Nanobody design against a tail assembly chaperone

This largely helical site on a tail assembly chaperone posed a problem of mixed chemistry. Leucines, phenylalanines and a methionine lay among arginines and acidic residues, so a binder had to cover nonpolar surface without stranding charged groups away from water. All structures and effects on binding described here came from computation, with nothing measured by experiment.

Target sequence: MKPSDFFTRAKANEGERMPLSLPDGAPTDEWLLIRGVDSDEFRHAMDDFRRELLVLASVKDEAERAEKTEAARLKLNAALVIGWSFEVEFAEAALLEFLRESPYITAEVDRFASDRRRFFGKRSTGSPTD

Starting nanobody: EVQLVESGGGLVQPGGSLRLSCAASGRTVSITIAGWFRQAPGQEREFVALIILSFGLTDYSDSAKGRFTISRDNAKNTVYLQMNSLKPEDTGVYFCAADISGEPFDLYWGQGTQVTVSS

Computed backbone of the complex, before any changes:
């Protein structure tokens, strides 16, 4: 094997489609295009997040701190999303609202983006095994 | 109510090691994001290390890379900072910050633990 066989960044940058289900589990034809956590864009979002944490350390008002912490986390989650299938223009404000109002999808985005196998492994082995 | 308590600070010689702990108390909680920050006298608080458990990610400042390791034990209510090859410039108060799964999106901070590196 070669060292390059272990490289993850290029595939993480390209992204993969994450299919969406309704809250009751019913499948849909909709999807998000998700970059992996090793992607350049997500690494930059991590740097911004680290700086925001330092700012939040000095916010004394608890309600203000909670609001800003949620915004910072949603923005970090949003950095994983490159695009979507919806017939609505993909834009940051629309994406942040979607993730805020659909927390089960936000959790799925985190799991999907952190599972390196989704970007570099077989999508099917031809056998229905775990 | 969740409270964060740092421990493990102390006086150590250059080249020595310390392990800091940050424990979340209260009801059963799960730390999802945790970080270590430090502040030397007369300086601004600075980033040291971050762990995001949902992503399986760790991140370090340039000064911490290769010397410090952030981790969480399997009990999921304690975060550690293993500090090796300590230098006098690592001296300061070390603060833990954590965001707790199942809580409102808020960052909890501890009161800090003193680390002093001198001969």
């Amino acid at each position: 094997m070669k060292p390059s066989d272990f490289f993850t960044r290029a595939k993480a940058n390209e992204g993969e489609r994450m299919p969406l289900s309704l809250p009751d589990g019913a499948p849909t034809d909709e999807w998000l295009l998700i970059r992996g956590v090793d992607s350049d864009e997500f690494r930059h979002a991590m740097d911004d997040f680290r700086r925001e944490l330092l700012v939040l350390a000095s916010v004394k008002d608890e309600a203000e701190r909670a609001e800003k912490t949620e915004a910072a986390r949603l923005k970090l989650n949003a950095a994983l999303v490159i695009g979507w299938s919806f017939e609505v223009e993909f834009a940051e404000a629309a994406l942040l609202e979607f993730l805020r109002e659909s927390p089960y999808i936000t959790a799925e985005v985190d799991r999907f983006a952190s599972d390196r196998r989704r970007f570099f492994g077989k999508r099917s082995t031809g056998s229905p095994t775990d | 109510e969740v409270q964060l308590v740092e421990s493990g600070g102390g006086l150590v010689q250059p080249g020595g090691s310390l392990r800091l702990s940050c424990a979340a108390s209260g009801r059963t909680v799960s730390i999802t994001i945790a970080g270590w920050f430090r502040q030397a006298p007369g300086q601004e608080r600075e980033f040291v290390a971050l762990i995001i458990l949902s992503f399986g990610l760790t991140d370090y400042s340039d000064s911490a890379k290769g010397r410090f390791t952030i981790s969480r034990d399997n009990a999921k209510n304690t975060v550690y900072l293993q500090m090796n090859s300590l230098k006098p410039e690592d001296t300061g108060v070390y603060f833990c910050a954590a965001d707790i799964s199942g809580e409102p999106f808020d960052l909890y901070w501890g009161q800090g633990t003193q680390v002093t590196v001198s001969s």

Residues were numbered sequentially along each chain, not by an antibody scheme. Each step changed the current lead, meaning the best design up to that point.

Step 1. L107S replaced a CDR3 leucine that rested against target L53. The predicted strength of binding shrank, and the starting design was kept. The variant could not be placed reliably on the target, so its contacts were unknown, but a small, polar serine would plausibly cover L53 poorly.

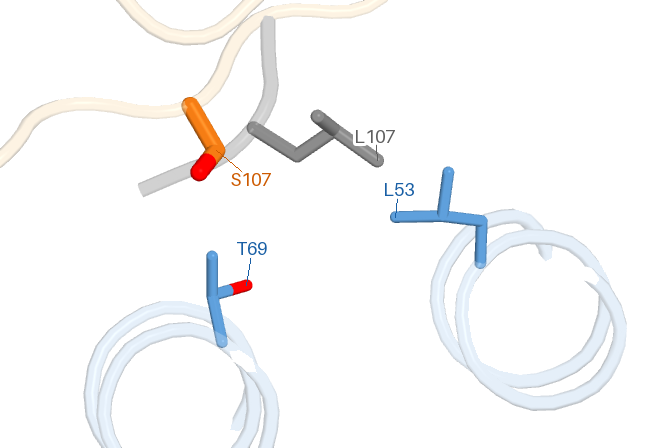
L107S laid onto the earlier design's pose, with the old side chain in gray, the new one in orange, and target L53 and T69 in blue. Dashes in these pictures mark polar contacts in a single prediction; the text counts only contacts that most of the models share.

Step 2. L50V+F105Y altered a CDR2 leucine touching target F49 and a CDR3 phenylalanine lying against target E70 and R73. By the model's reckoning, the variant was a weaker binder than the current lead, and it was dropped. No dependable binding geometry emerged. Either valine's shorter reach or tyrosine's added hydroxyl could have been responsible.

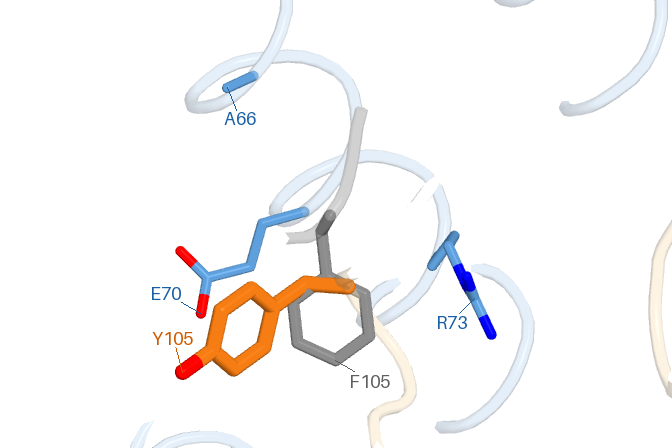
F105Y with target A66, E70 and R73.

Step 3. D59Y replaced a CDR2 aspartate that formed a salt bridge with target R50 while sitting near the like charge of target D47. Modeling suggested that the binder lost a great deal of affinity, and the change was discarded. The variant's placement was uncertain. Losing the salt bridge or accommodating a bulky ring may have outweighed any relief from repulsion.

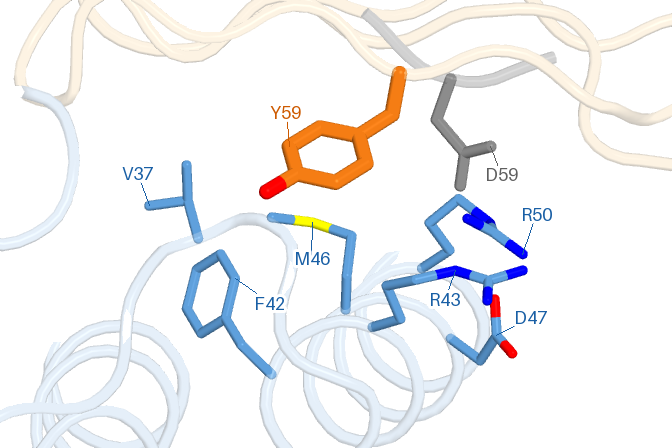
D59Y among target residues including M46, D47 and R50.

Step 4. I33E+D59W changed the same aspartate along with a CDR1 isoleucine that contacted target F49 and R73. Engagement with the target likely faded, according to the model, and neither change was kept. There was no trustworthy structure to inspect. A charge beside F49 and another large ring at binder position 59 were both possible liabilities.

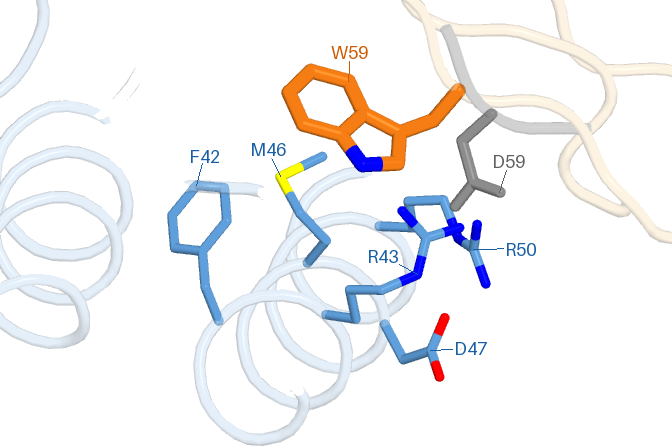
D59W with target F42, R43, M46, D47 and R50.

Step 5. S101K+L107A changed two CDR3 residues, a serine with no consistent target contact and the leucine against target L53. In predicted binding, the pair made the design inferior to the current lead, which stayed in place. The complex again could not be modeled with confidence. Shortening residue 107 echoed step 1, although the lysine may also have contributed.

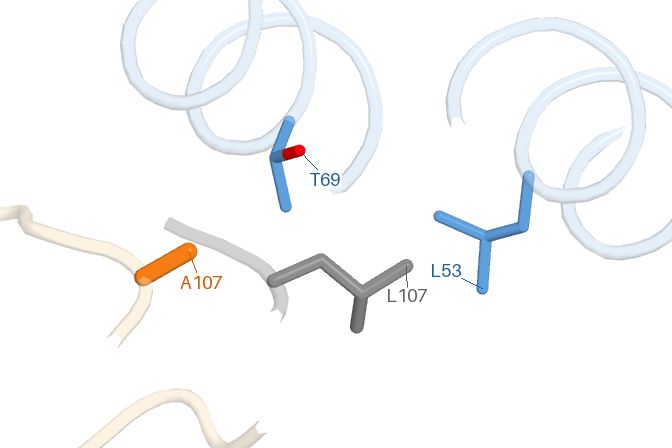
L107A with target L53 and T69.

Step 6. L57V+D106E altered a CDR2 leucine touching target V37 and F42, and a CDR3 aspartate that paired with target R65 and rested on A66. Swapping these in left an about equally good binder by computation, so the current lead was retained. Binder V57 met target V37 and M46, while E106 found no lasting partner. The salt bridge to R65 may therefore have been worth little, unless the valine compensated for its loss.

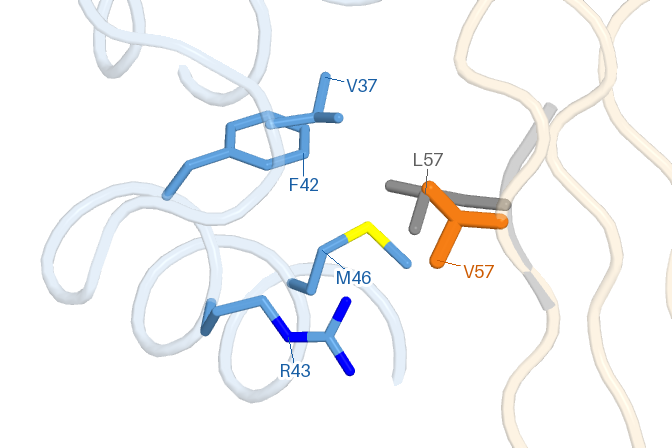
L57V with target V37, F42, R43 and M46.

Step 7. D99V replaced a CDR3 aspartate that lay against target R73 and formed a salt bridge with it. The computed strength of binding grew, and the variant became the current lead. Binder V99 touched target T69, binder F105 also gained contact with T69, and binder L107 reached target L56. Broader nonpolar packing apparently outweighed the ion pair, perhaps because partly burying an aspartate costs it favorable contact with water.

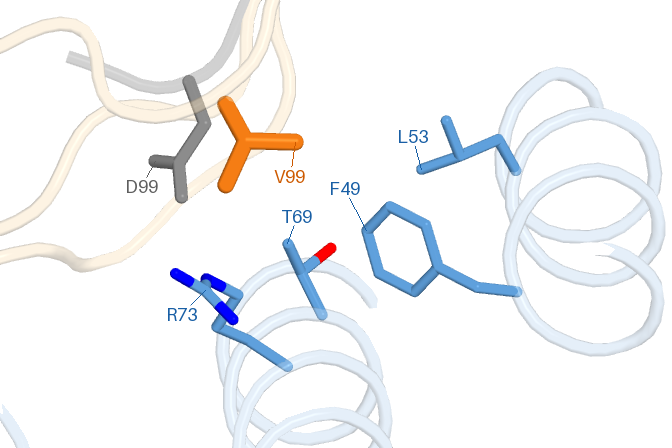
D99V with target F49, L53, T69 and R73.

Step 8. D106N neutralized the CDR3 aspartate that bridged to target R65 and touched A66. The model rated the variant a stronger binder than the current lead, and the change was carried forward. N106 stayed against A66 and hydrogen-bonded to R65 and to the target backbone at E62 and A66. An amide can donate as well as accept hydrogen bonds, which probably suited this spot better than either acidic side chain.

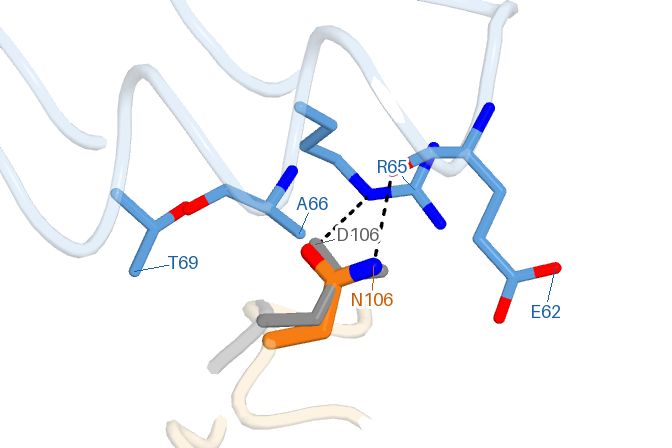
D106N with target E62, R65, A66 and T69.

Step 9. F55L replaced a CDR2 phenylalanine that by then contacted target V37, F42, R73, L80 and D110. Modeling suggested that the binder gained affinity, and the variant took over as the current lead. L55 lay against target F42, D110 and S114. Its narrower set of contacts did not explain the gain, though a smaller nonpolar side chain may have fitted more comfortably than the rigid ring.

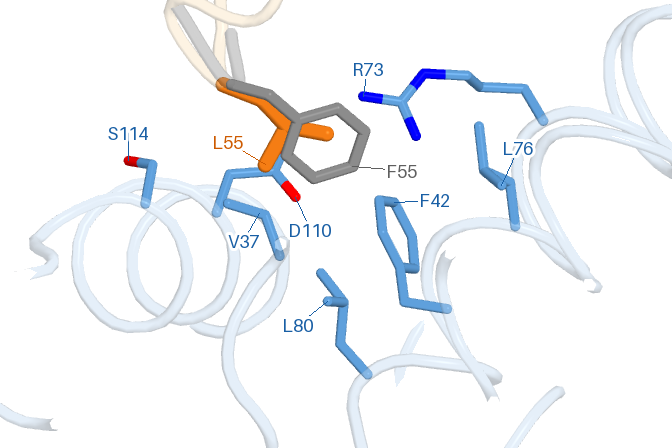
F55L among target residues including F42, L80, D110 and S114.

Step 10. L55M exchanged that new leucine, with its contacts to target F42, D110 and S114, for methionine. Predicted engagement remained roughly steady, and leucine was kept. M55 still touched F42 and D110, though not S114, suggesting that either medium-sized nonpolar side chain could serve.

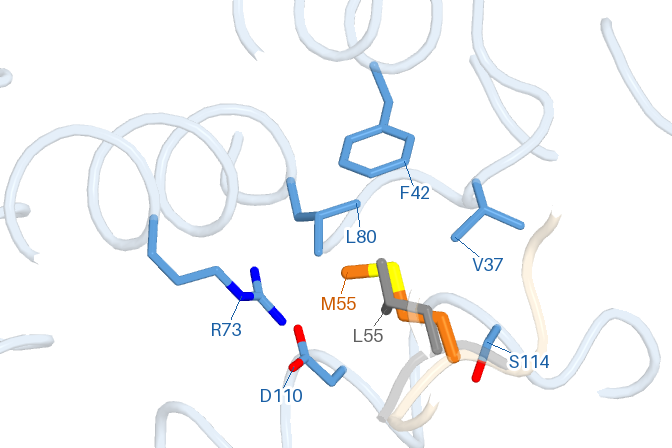
L55M among target residues including F42, D110 and S114.

Step 11. L50F+Y108G changed the CDR2 leucine against target F49 and a CDR3 tyrosine that only grazed target E62 and R65. In modeled binding, the variant was inferior to the current lead and was set aside. F50 spanned target F49, R50 and L53, and G108 made no stable contact. Binder E1 came against target E62, while binder N106 lost its hydrogen bond to the E62 backbone. Crowding by the ring or a loop loosened by glycine could each have been the cause.

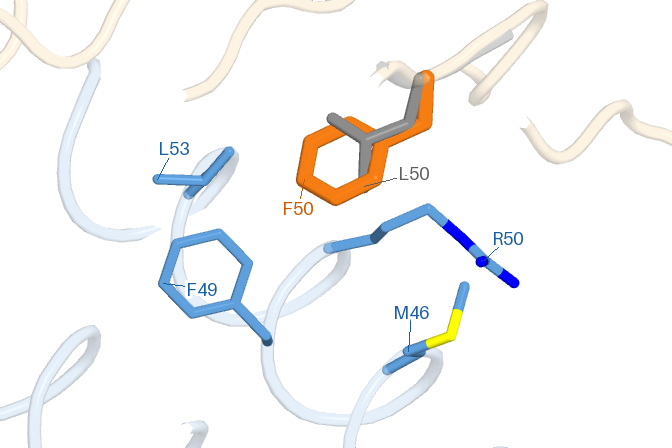
L50F with target M46, F49, R50 and L53.

Step 12. L55N put an amide in place of the CDR2 leucine touching target F42, D110 and S114. The swap was predicted to leave a weaker binder and was not adopted. N55 hydrogen-bonded to D110 and touched S114 but lost F42, and binder S54 no longer packed against D110. The new bond seemingly could not replace the nonpolar contact with F42 that phenylalanine, leucine and methionine all made.

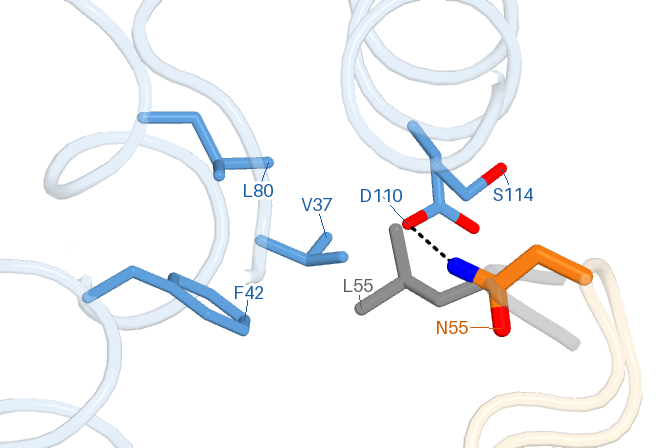
L55N with target V37, F42, L80, D110 and S114.

Step 13. L107G removed a CDR3 side chain that now touched target L53, L56 and T69, at a residue whose backbone hydrogen-bonded to target R65. The expected strength of binding shrank, so leucine stayed. The glycine backbone bonded to both R65 and T69, but the side-chain packing vanished, as did the contact between binder F105 and T69. Together with the serine and alanine variants, this pointed to a need for nonpolar bulk here.

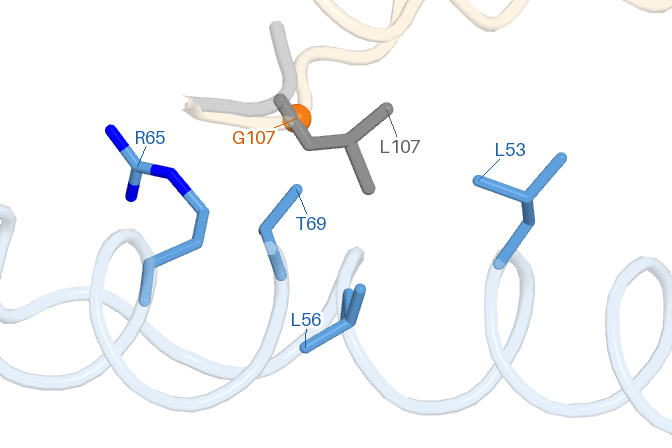
L107G with target L53, L56, R65 and T69.

Step 14. I52W enlarged a CDR2 isoleucine that sat against target M46. By the model's reckoning, the variant was a far weaker binder than the current lead, and it was rejected. W52 touched target M46 and L76, but binder S54 lost its packing against target D110, and binder N106 lost its bond to the target E62 backbone. The large indole may have shifted the nanobody enough to disturb both loops.

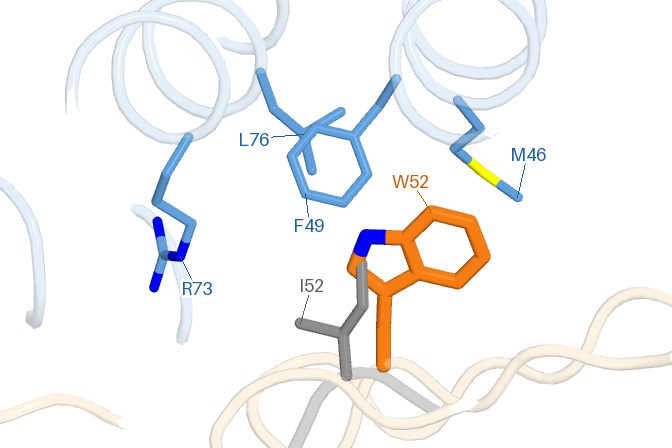
I52W with target M46, F49, R73 and L76.

Step 15. I52E placed an acid at the same position beside target M46. Modeling suggested a large loss of affinity, and isoleucine was retained. E52 formed a salt bridge with target R73 but gave up M46, and the hydrogen bond from binder S54 to target D110 disappeared. The ion pair probably did not repay the cost of putting a charge in nonpolar surroundings.

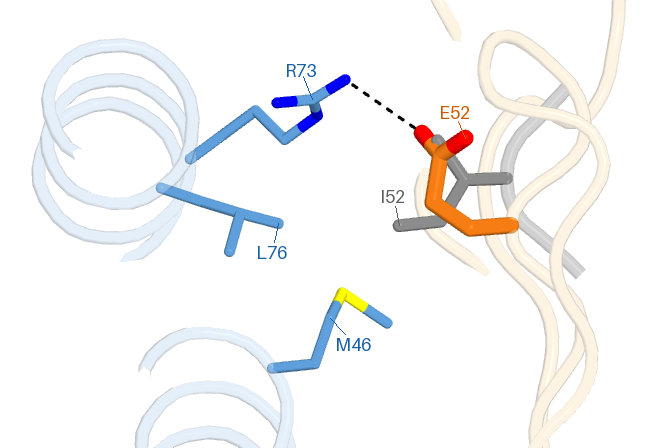
I52E with target M46, R73 and L76.

Step 16. V99L+F105L changed the CDR3 valine touching target T69 and the phenylalanine lying across target T69, E70 and R73. Engagement likely intensified, according to the model, and both changes were kept. L99 reached target F49 and R73 as well as T69, while L105 held T69 and R73 but left E70. The longer side chain at 99 may have filled space that valine left open, but the two changes were not tested separately.

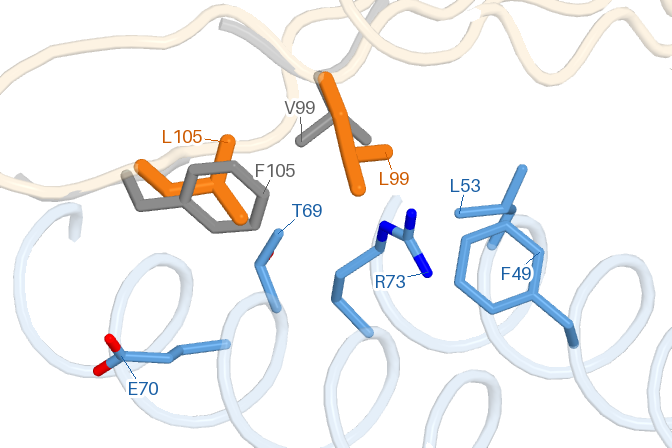
V99L+F105L with target F49, L53, T69, E70 and R73.

The best design overall was the product of step 16, carrying F55L+D99L+F105L+D106N relative to the start. It was predicted to bind far better than the starting nanobody, with a confidently modeled interface.

Final sequence: EVQLVESGGGLVQPGGSLRLSCAASGRTVSITIAGWFRQAPGQEREFVALIILSLGLTDYSDSAKGRFTISRDNAKNTVYLQMNSLKPEDTGVYFCAALISGEPLNLYWGQGTQVTVSS

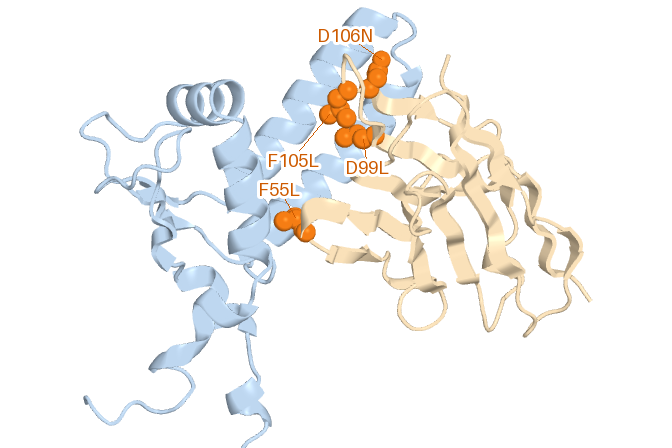
The whole final complex, with the target in pale blue, the binder in pale orange, and side chains that differ from the start as orange spheres.

Against this target, the predictions favored medium-sized nonpolar side chains at the main packing positions. In the binder's CDR2, these were isoleucine at 52 against target M46 and leucine or methionine at 55 against target F42. In CDR3, they were leucines at 99, 105 and 107, together covering target F49, L53, L56, T69 and R73. Binder I33 and L57 and the framework aromatics F37, F47 and W109 extended that surface, though none was varied alone.

Among polar contacts, the predictions favored neutral hydrogen bonders: binder N106 facing target E62, R65 and A66, and the unchanged S54 facing target R73 and D110. They also preferred aspartate at binder position 59 to the aromatic variants, although its salt bridge to target R50 was absent from the final model. They disfavored small residues at 107, a large ring or an acid at 52, and trading nonpolar packing for an isolated hydrogen bond or salt bridge.